Substitutions in a nanobody against a Fido domain protein

The target was a Fido domain-containing protein from Thermoplasmata, or possibly one domain of it: MDEIIYPTIEEIEYYNTIAIELFRKSKHDQAKTIEQSYISQALKKMQQHSGDIYDKAAVLLNELTYIHAFESGNKRTAFLSTKQFILKNEGKFNIYDTTDNARVMIGIREKYYAQEELREWIEHGTIRTFQR

The starting binder was a nanobody: QVQLVESGGGSVQAGGSLRLSCAASGYTEDIFLMAWFRQAPGKGDERVAVIDRDSTLINYADSVKGRFTISQDNAKNTVYLQMNSLKPEDTALYYCASAGPRPGPSSPLNWGQGTQVTVSS

The site on the target was mostly helical. It combined hydrophobic side chains (I18, L22, F23, F79, L80) with Y14, Y15, K83, Q84 and a loop running from F93 to D97. Residues are numbered sequentially along each chain, without an antibody scheme. All structures and binding outcomes here were computed rather than measured.

Each candidate was built on and compared with the baseline, the best design up to that point.

1. The first candidate combined P101S and L109I in CDR3. The backbone of P101 had hydrogen-bonded to target Y15, and L109 had rested on target L22. The predicted consequence was improved binding, and the pair entered the baseline. S101 kept the backbone bond, while I109 reached target E21 as well as L22. That wider contact may have helped, but neither substitution was tested alone.

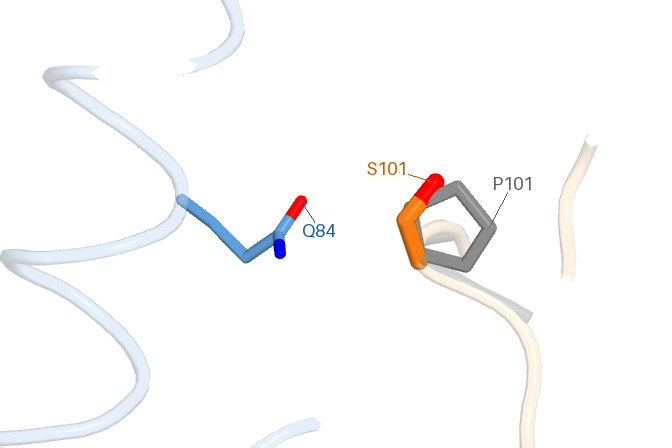
P101S near target Q84, with the old side chain gray, the new one orange and target residues blue. Here and below, any dashes link polar atoms that lie close in one sampled model; the text follows the consensus of the predictions, so the two can differ.

2. L33I in CDR1 came with T56L and I58R in CDR2. L33 had touched target L22 and F23, and I58 had grazed target D97. T56 had lain against target Y96, hydrogen-bonded to K83 and shared a backbone bond with D97. Against the baseline, this candidate lost on predicted binding and was dropped. I33 added target L80 and R58 formed a salt bridge with D97, but L56 only brushed that aspartate. Losing the hydrogen bonds at position 56 may have outweighed the gains.

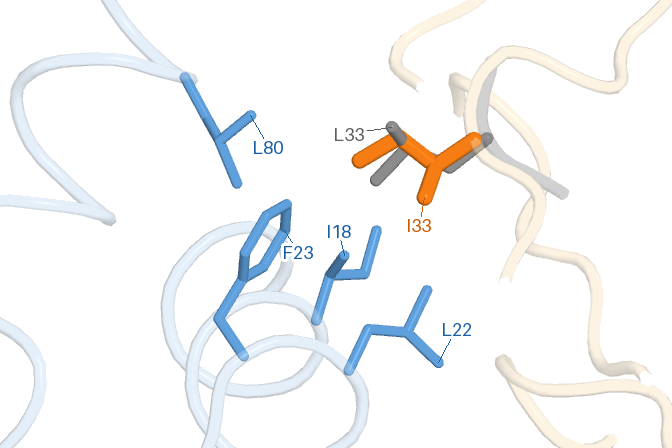
L33I with target I18, L22, F23 and L80.

3. A35V enlarged a CDR1 alanine that had only skimmed target L22. The mutant was expected to bind far less tightly than the baseline and was discarded. Valine pressed against L22, while binder N59 lost target F23 and binder P108 lost target T17. Other contacts formed, but there was perhaps too little room for a branched side chain without shifting the interface.

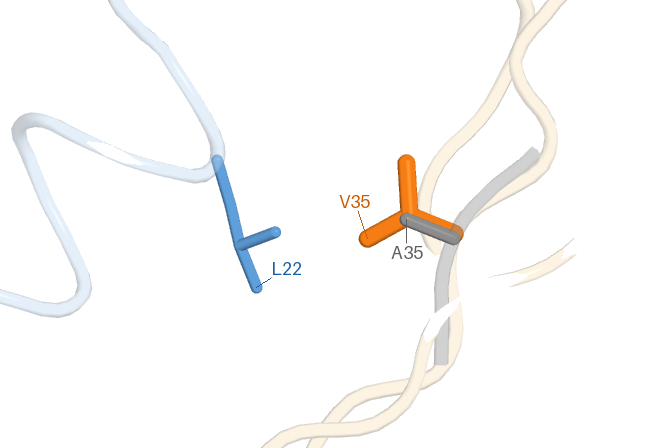
A35V beside target L22.

4. V50I and L57K altered CDR2, where V50 had contacted target L22 and F23, and L57 had met target F23, F79 and D97. With these in the binder, modelled affinity fell sharply, so the baseline stood. I50 kept the same partners, whereas K57 lost F79 and lay close to target R76. Like-charge repulsion was a plausible cause, although a cost from isoleucine could not be excluded.

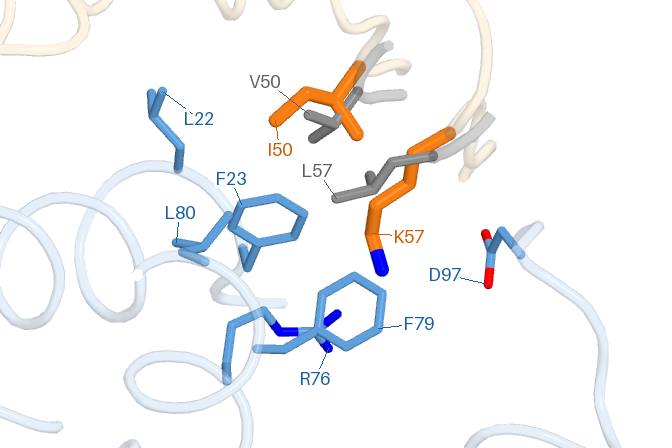
V50I and L57K with target L22, F23, R76, F79 and D97.

5. L33G removed the CDR1 side chain that had leaned on target L22 and F23. The computed result was much weaker binding, and leucine stayed. Glycine scarcely reached L22, and binder F37, N59 and S101 also lost contacts. Position 33 probably needed bulk to cover this hydrophobic patch and steady the surrounding interface.

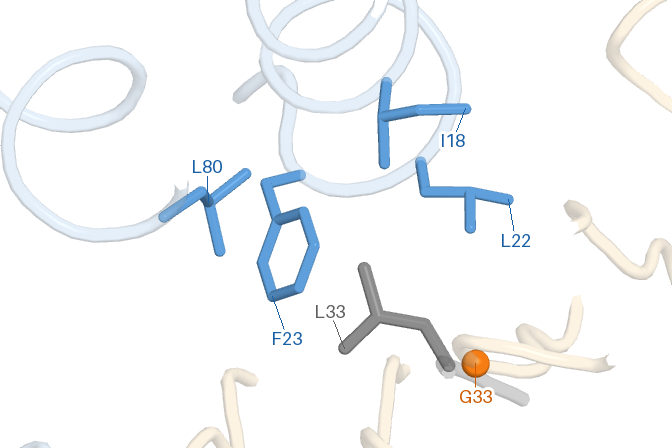
L33G with target I18, L22, F23 and L80.

6. F32Y added a hydroxyl to the CDR1 ring that had sat against target L80 and Q84. It roughly tied with the baseline on predicted binding and was not kept. Y32 added target Y15 and a hydrogen bond to the L80 backbone, while binder L57 lost target D97. The new bond may only have repaid the cost of stripping water from the hydroxyl.

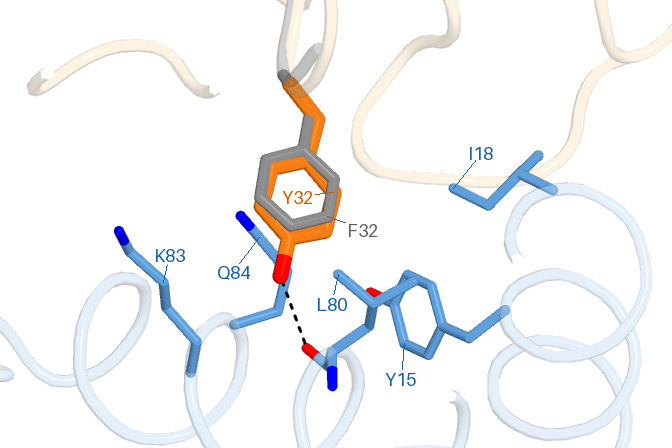
F32Y with target Y15, L80, K83 and Q84.

7. T56I in CDR2 accompanied S101V and P108V in CDR3. T56 had engaged target K83, Y96 and D97, the S101 backbone had bonded to target Y15, and P108 had touched target Y14 and T17. This mutant was predicted to bind far more weakly than the baseline and was set aside. I56 gained target F93 but lost the K83 bond, V101 lost the Y15 bond, and V108 kept proline's partners. Binder P103 also left target E10 and E11. The missing hydrogen bonds likely contributed, though no single substitution could be blamed.

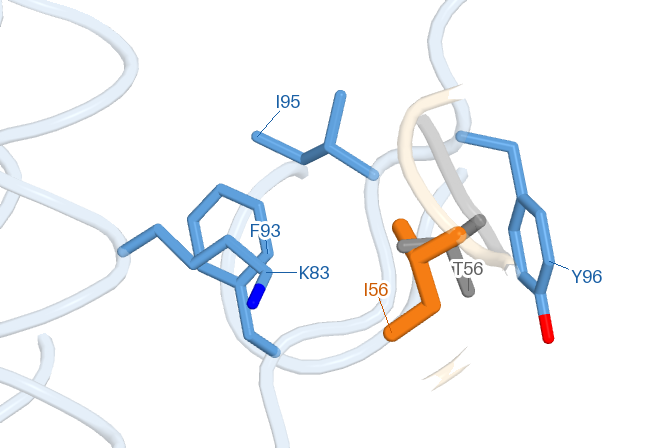
T56I with target K83, F93, I95 and Y96.

8. L33Y put an aromatic ring in CDR1 where leucine had contacted target L22 and F23. With tyrosine in place, predicted affinity rose, and this became the baseline. Y33 retained both partners, reached target I18 and hydrogen-bonded to target Q84, although some contacts elsewhere lapsed. Unlike glycine or isoleucine, tyrosine apparently could both cover the hydrophobic patch and bond to its polar edge.

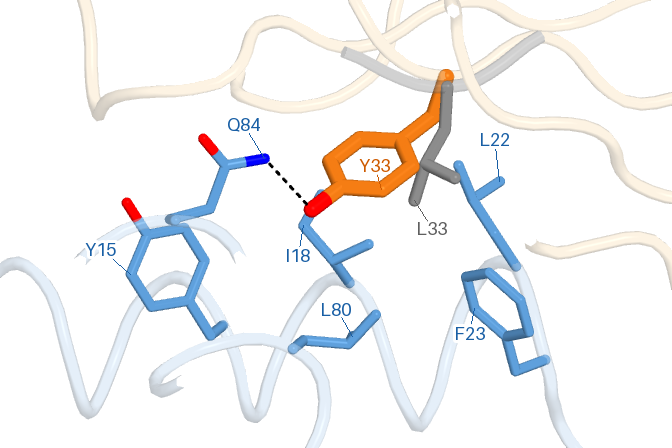
L33Y with target I18, L22, F23 and Q84.

9. L57M replaced the CDR2 leucine that now touched target F23, F79, K83 and D97. Modelled binding held about level, so the baseline was unchanged. Methionine exchanged K83 for target L80 and kept the rest, suggesting that either hydrophobic side chain suited this position.

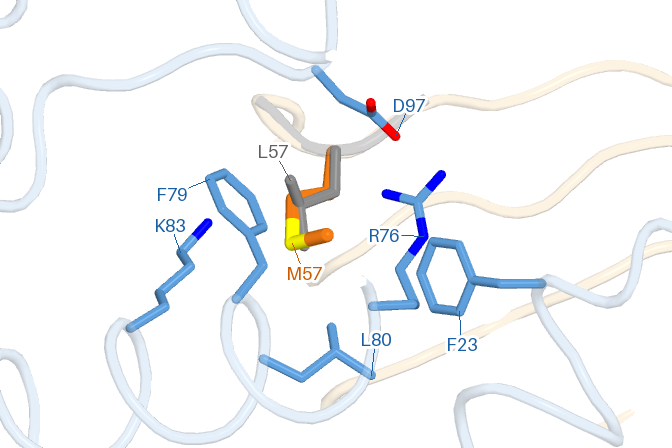
L57M with target F23, F79, L80, K83 and D97.

10. L57M returned alongside T56M in CDR2 and P108K in CDR3. L57 had the partners just described, T56 had engaged target K83, Y96 and D97, and P108 had rested on target Y14 and T17. Against the baseline, the trio won on predicted binding and was carried forward. M56 gave up the K83 bond but lay along target N94, I95 and Y96, keeping the backbone bond to D97. M57 reached target R76 and L80, K108 made no lasting contact, and framework R47 bonded to the backbone of target R24. Since L57M alone had been neutral, the fit of M56 along the loop was a plausible but unproven source of the gain.

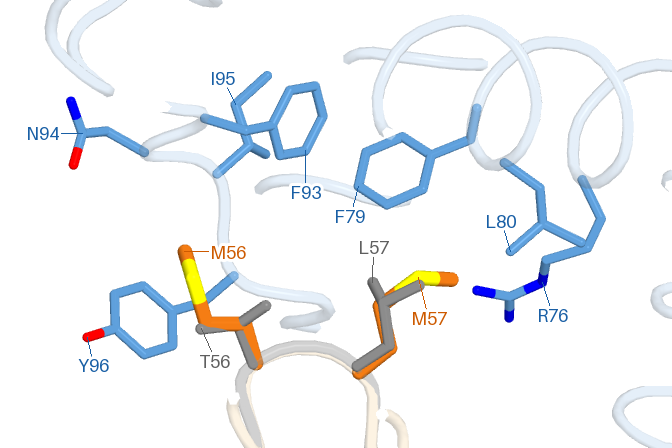
T56M and L57M with target R76, F79, L80, N94, I95 and Y96.

11. D54Y in CDR2 was combined with S101T and S107I in CDR3. D54 had formed a salt bridge with target K83, the S101 backbone had bonded to target Y15, and S107 had lacked a regular partner. The mutant was expected to bind much less tightly than the baseline and was rejected. Neither Y54 nor I107 settled on the target, while T101 kept the bond and added target Q84. The lost salt bridge seemed the likeliest cause.

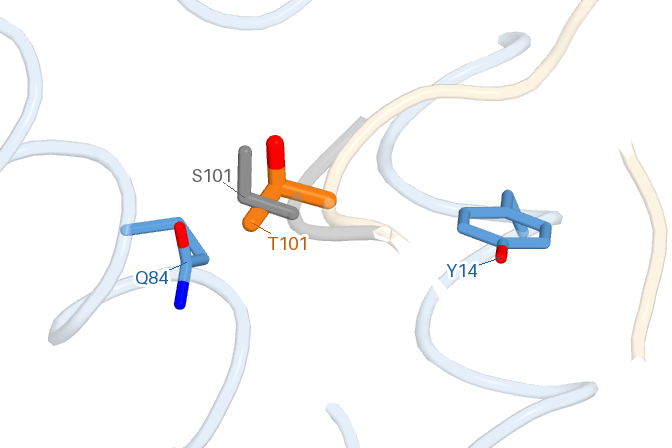
S101T with target Y14 and Q84.

12. F32Y in CDR1 was paired with D52N in CDR2. F32 now lay against target K83, Q84 and L87, and D52 had formed a salt bridge with K83. With both substitutions, computed affinity fell, and neither was retained. Y32 and N52 made only glancing contacts, and binder Y33 lost its bond to Q84. F32Y had been neutral on an earlier baseline, which pointed tentatively to the lost charge.

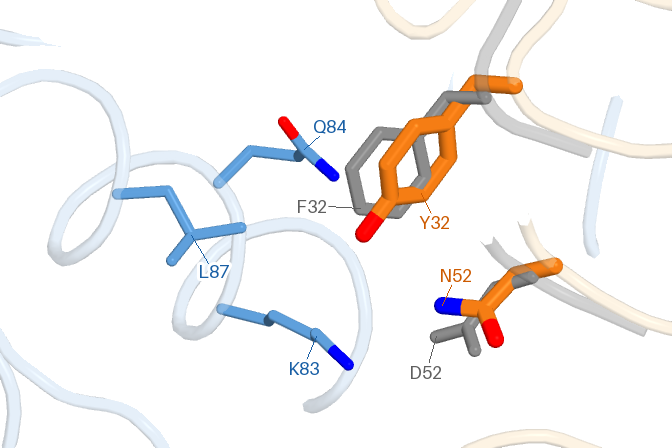
F32Y and D52N with target K83, Q84 and L87.

13. S101T, P103Y and I109P all lay in CDR3. The S101 backbone had bonded to target Y15, P103 had met target E10, E11 and Y14, and I109 had touched target E21 and L22. The predicted effect was a large loss of binding, and the baseline stayed. T101 contacted target Q84 but lacked the Y15 bond, Y103 lost E10, and P109 kept isoleucine's partners. Removing one proline and adding another may have reshaped the loop.

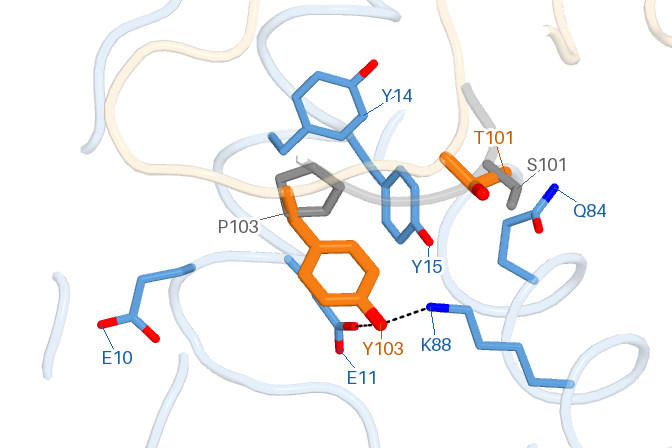
S101T and P103Y with target E10, E11, Y14, Y15 and Q84.

14. F32E placed an acid in CDR1 where the ring had covered target K83, Q84 and L87. It lost heavily to the baseline on predicted binding and was dropped. E32 formed a salt bridge with K83 but gave up the ring's packing. Binder D52 and D54 already paired with that lysine, so another acid probably offered little in return.

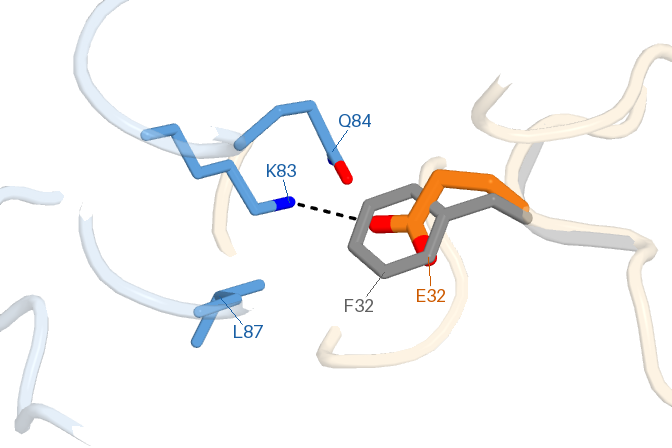
F32E with target K83, Q84 and L87.

15. A99P changed a CDR3 alanine in faint contact with target Y14, I18 and L22. The mutant was predicted to bind far less tightly than the baseline, so alanine remained. Proline sat more closely against those residues, but binder Y33 lost its bond to target Q84, and binder F32 and V50 lost target L87 and L22, respectively. Its bulk or rigid backbone may have disturbed the neighbouring loops.

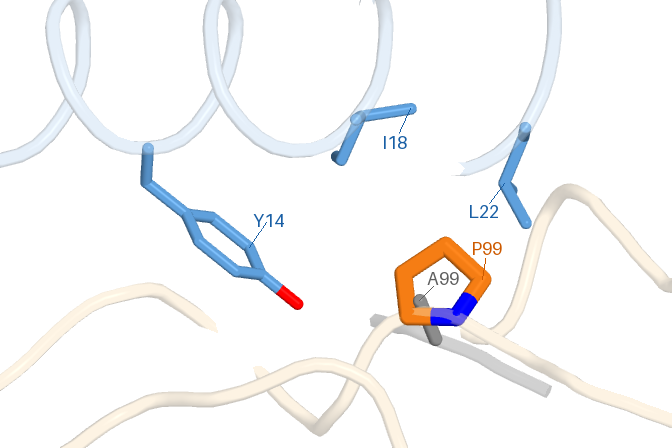
A99P with target Y14, I18 and L22.

The best design was candidate 10, which carried L33Y, T56M, L57M, P101S, P108K and L109I. It had a confidently modelled interface and was predicted to bind far better than the start.

Its sequence was: QVQLVESGGGSVQAGGSLRLSCAASGYTEDIFYMAWFRQAPGKGDERVAVIDRDSMMINYADSVKGRFTISQDNAKNTVYLQMNSLKPEDTALYYCASAGSRPGPSSKINWGQGTQVTVSS

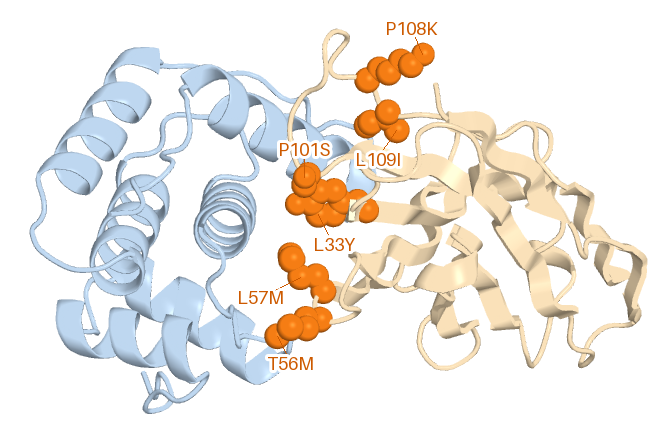
The final complex, with the target pale blue, the binder pale orange and side chains that differ from the start as orange spheres.

The predictions favored hydrophobic cover over target I18, L22, F23, F79 and L80, supplied by binder Y33, F37, V50, I109 and leucine or methionine at 57. Tyrosine at 33, which also bonded to target Q84, was the only gain traced to a single substitution. Around target K83, they favored an aromatic ring at binder position 32 and, on the evidence of combined substitutions, aspartates at 52 and 54. With the same caveat, they favored methionine at 56 along the target loop, and S101 and P103 beside target Y15 and Y14.

The predictions disfavored glycine at 33, glutamate at 32, valine at 35, proline at 99 and, probably, a positive charge at 57 near target R76. Closer contact at a substituted position did not ensure better predicted binding, particularly when established contacts elsewhere were lost.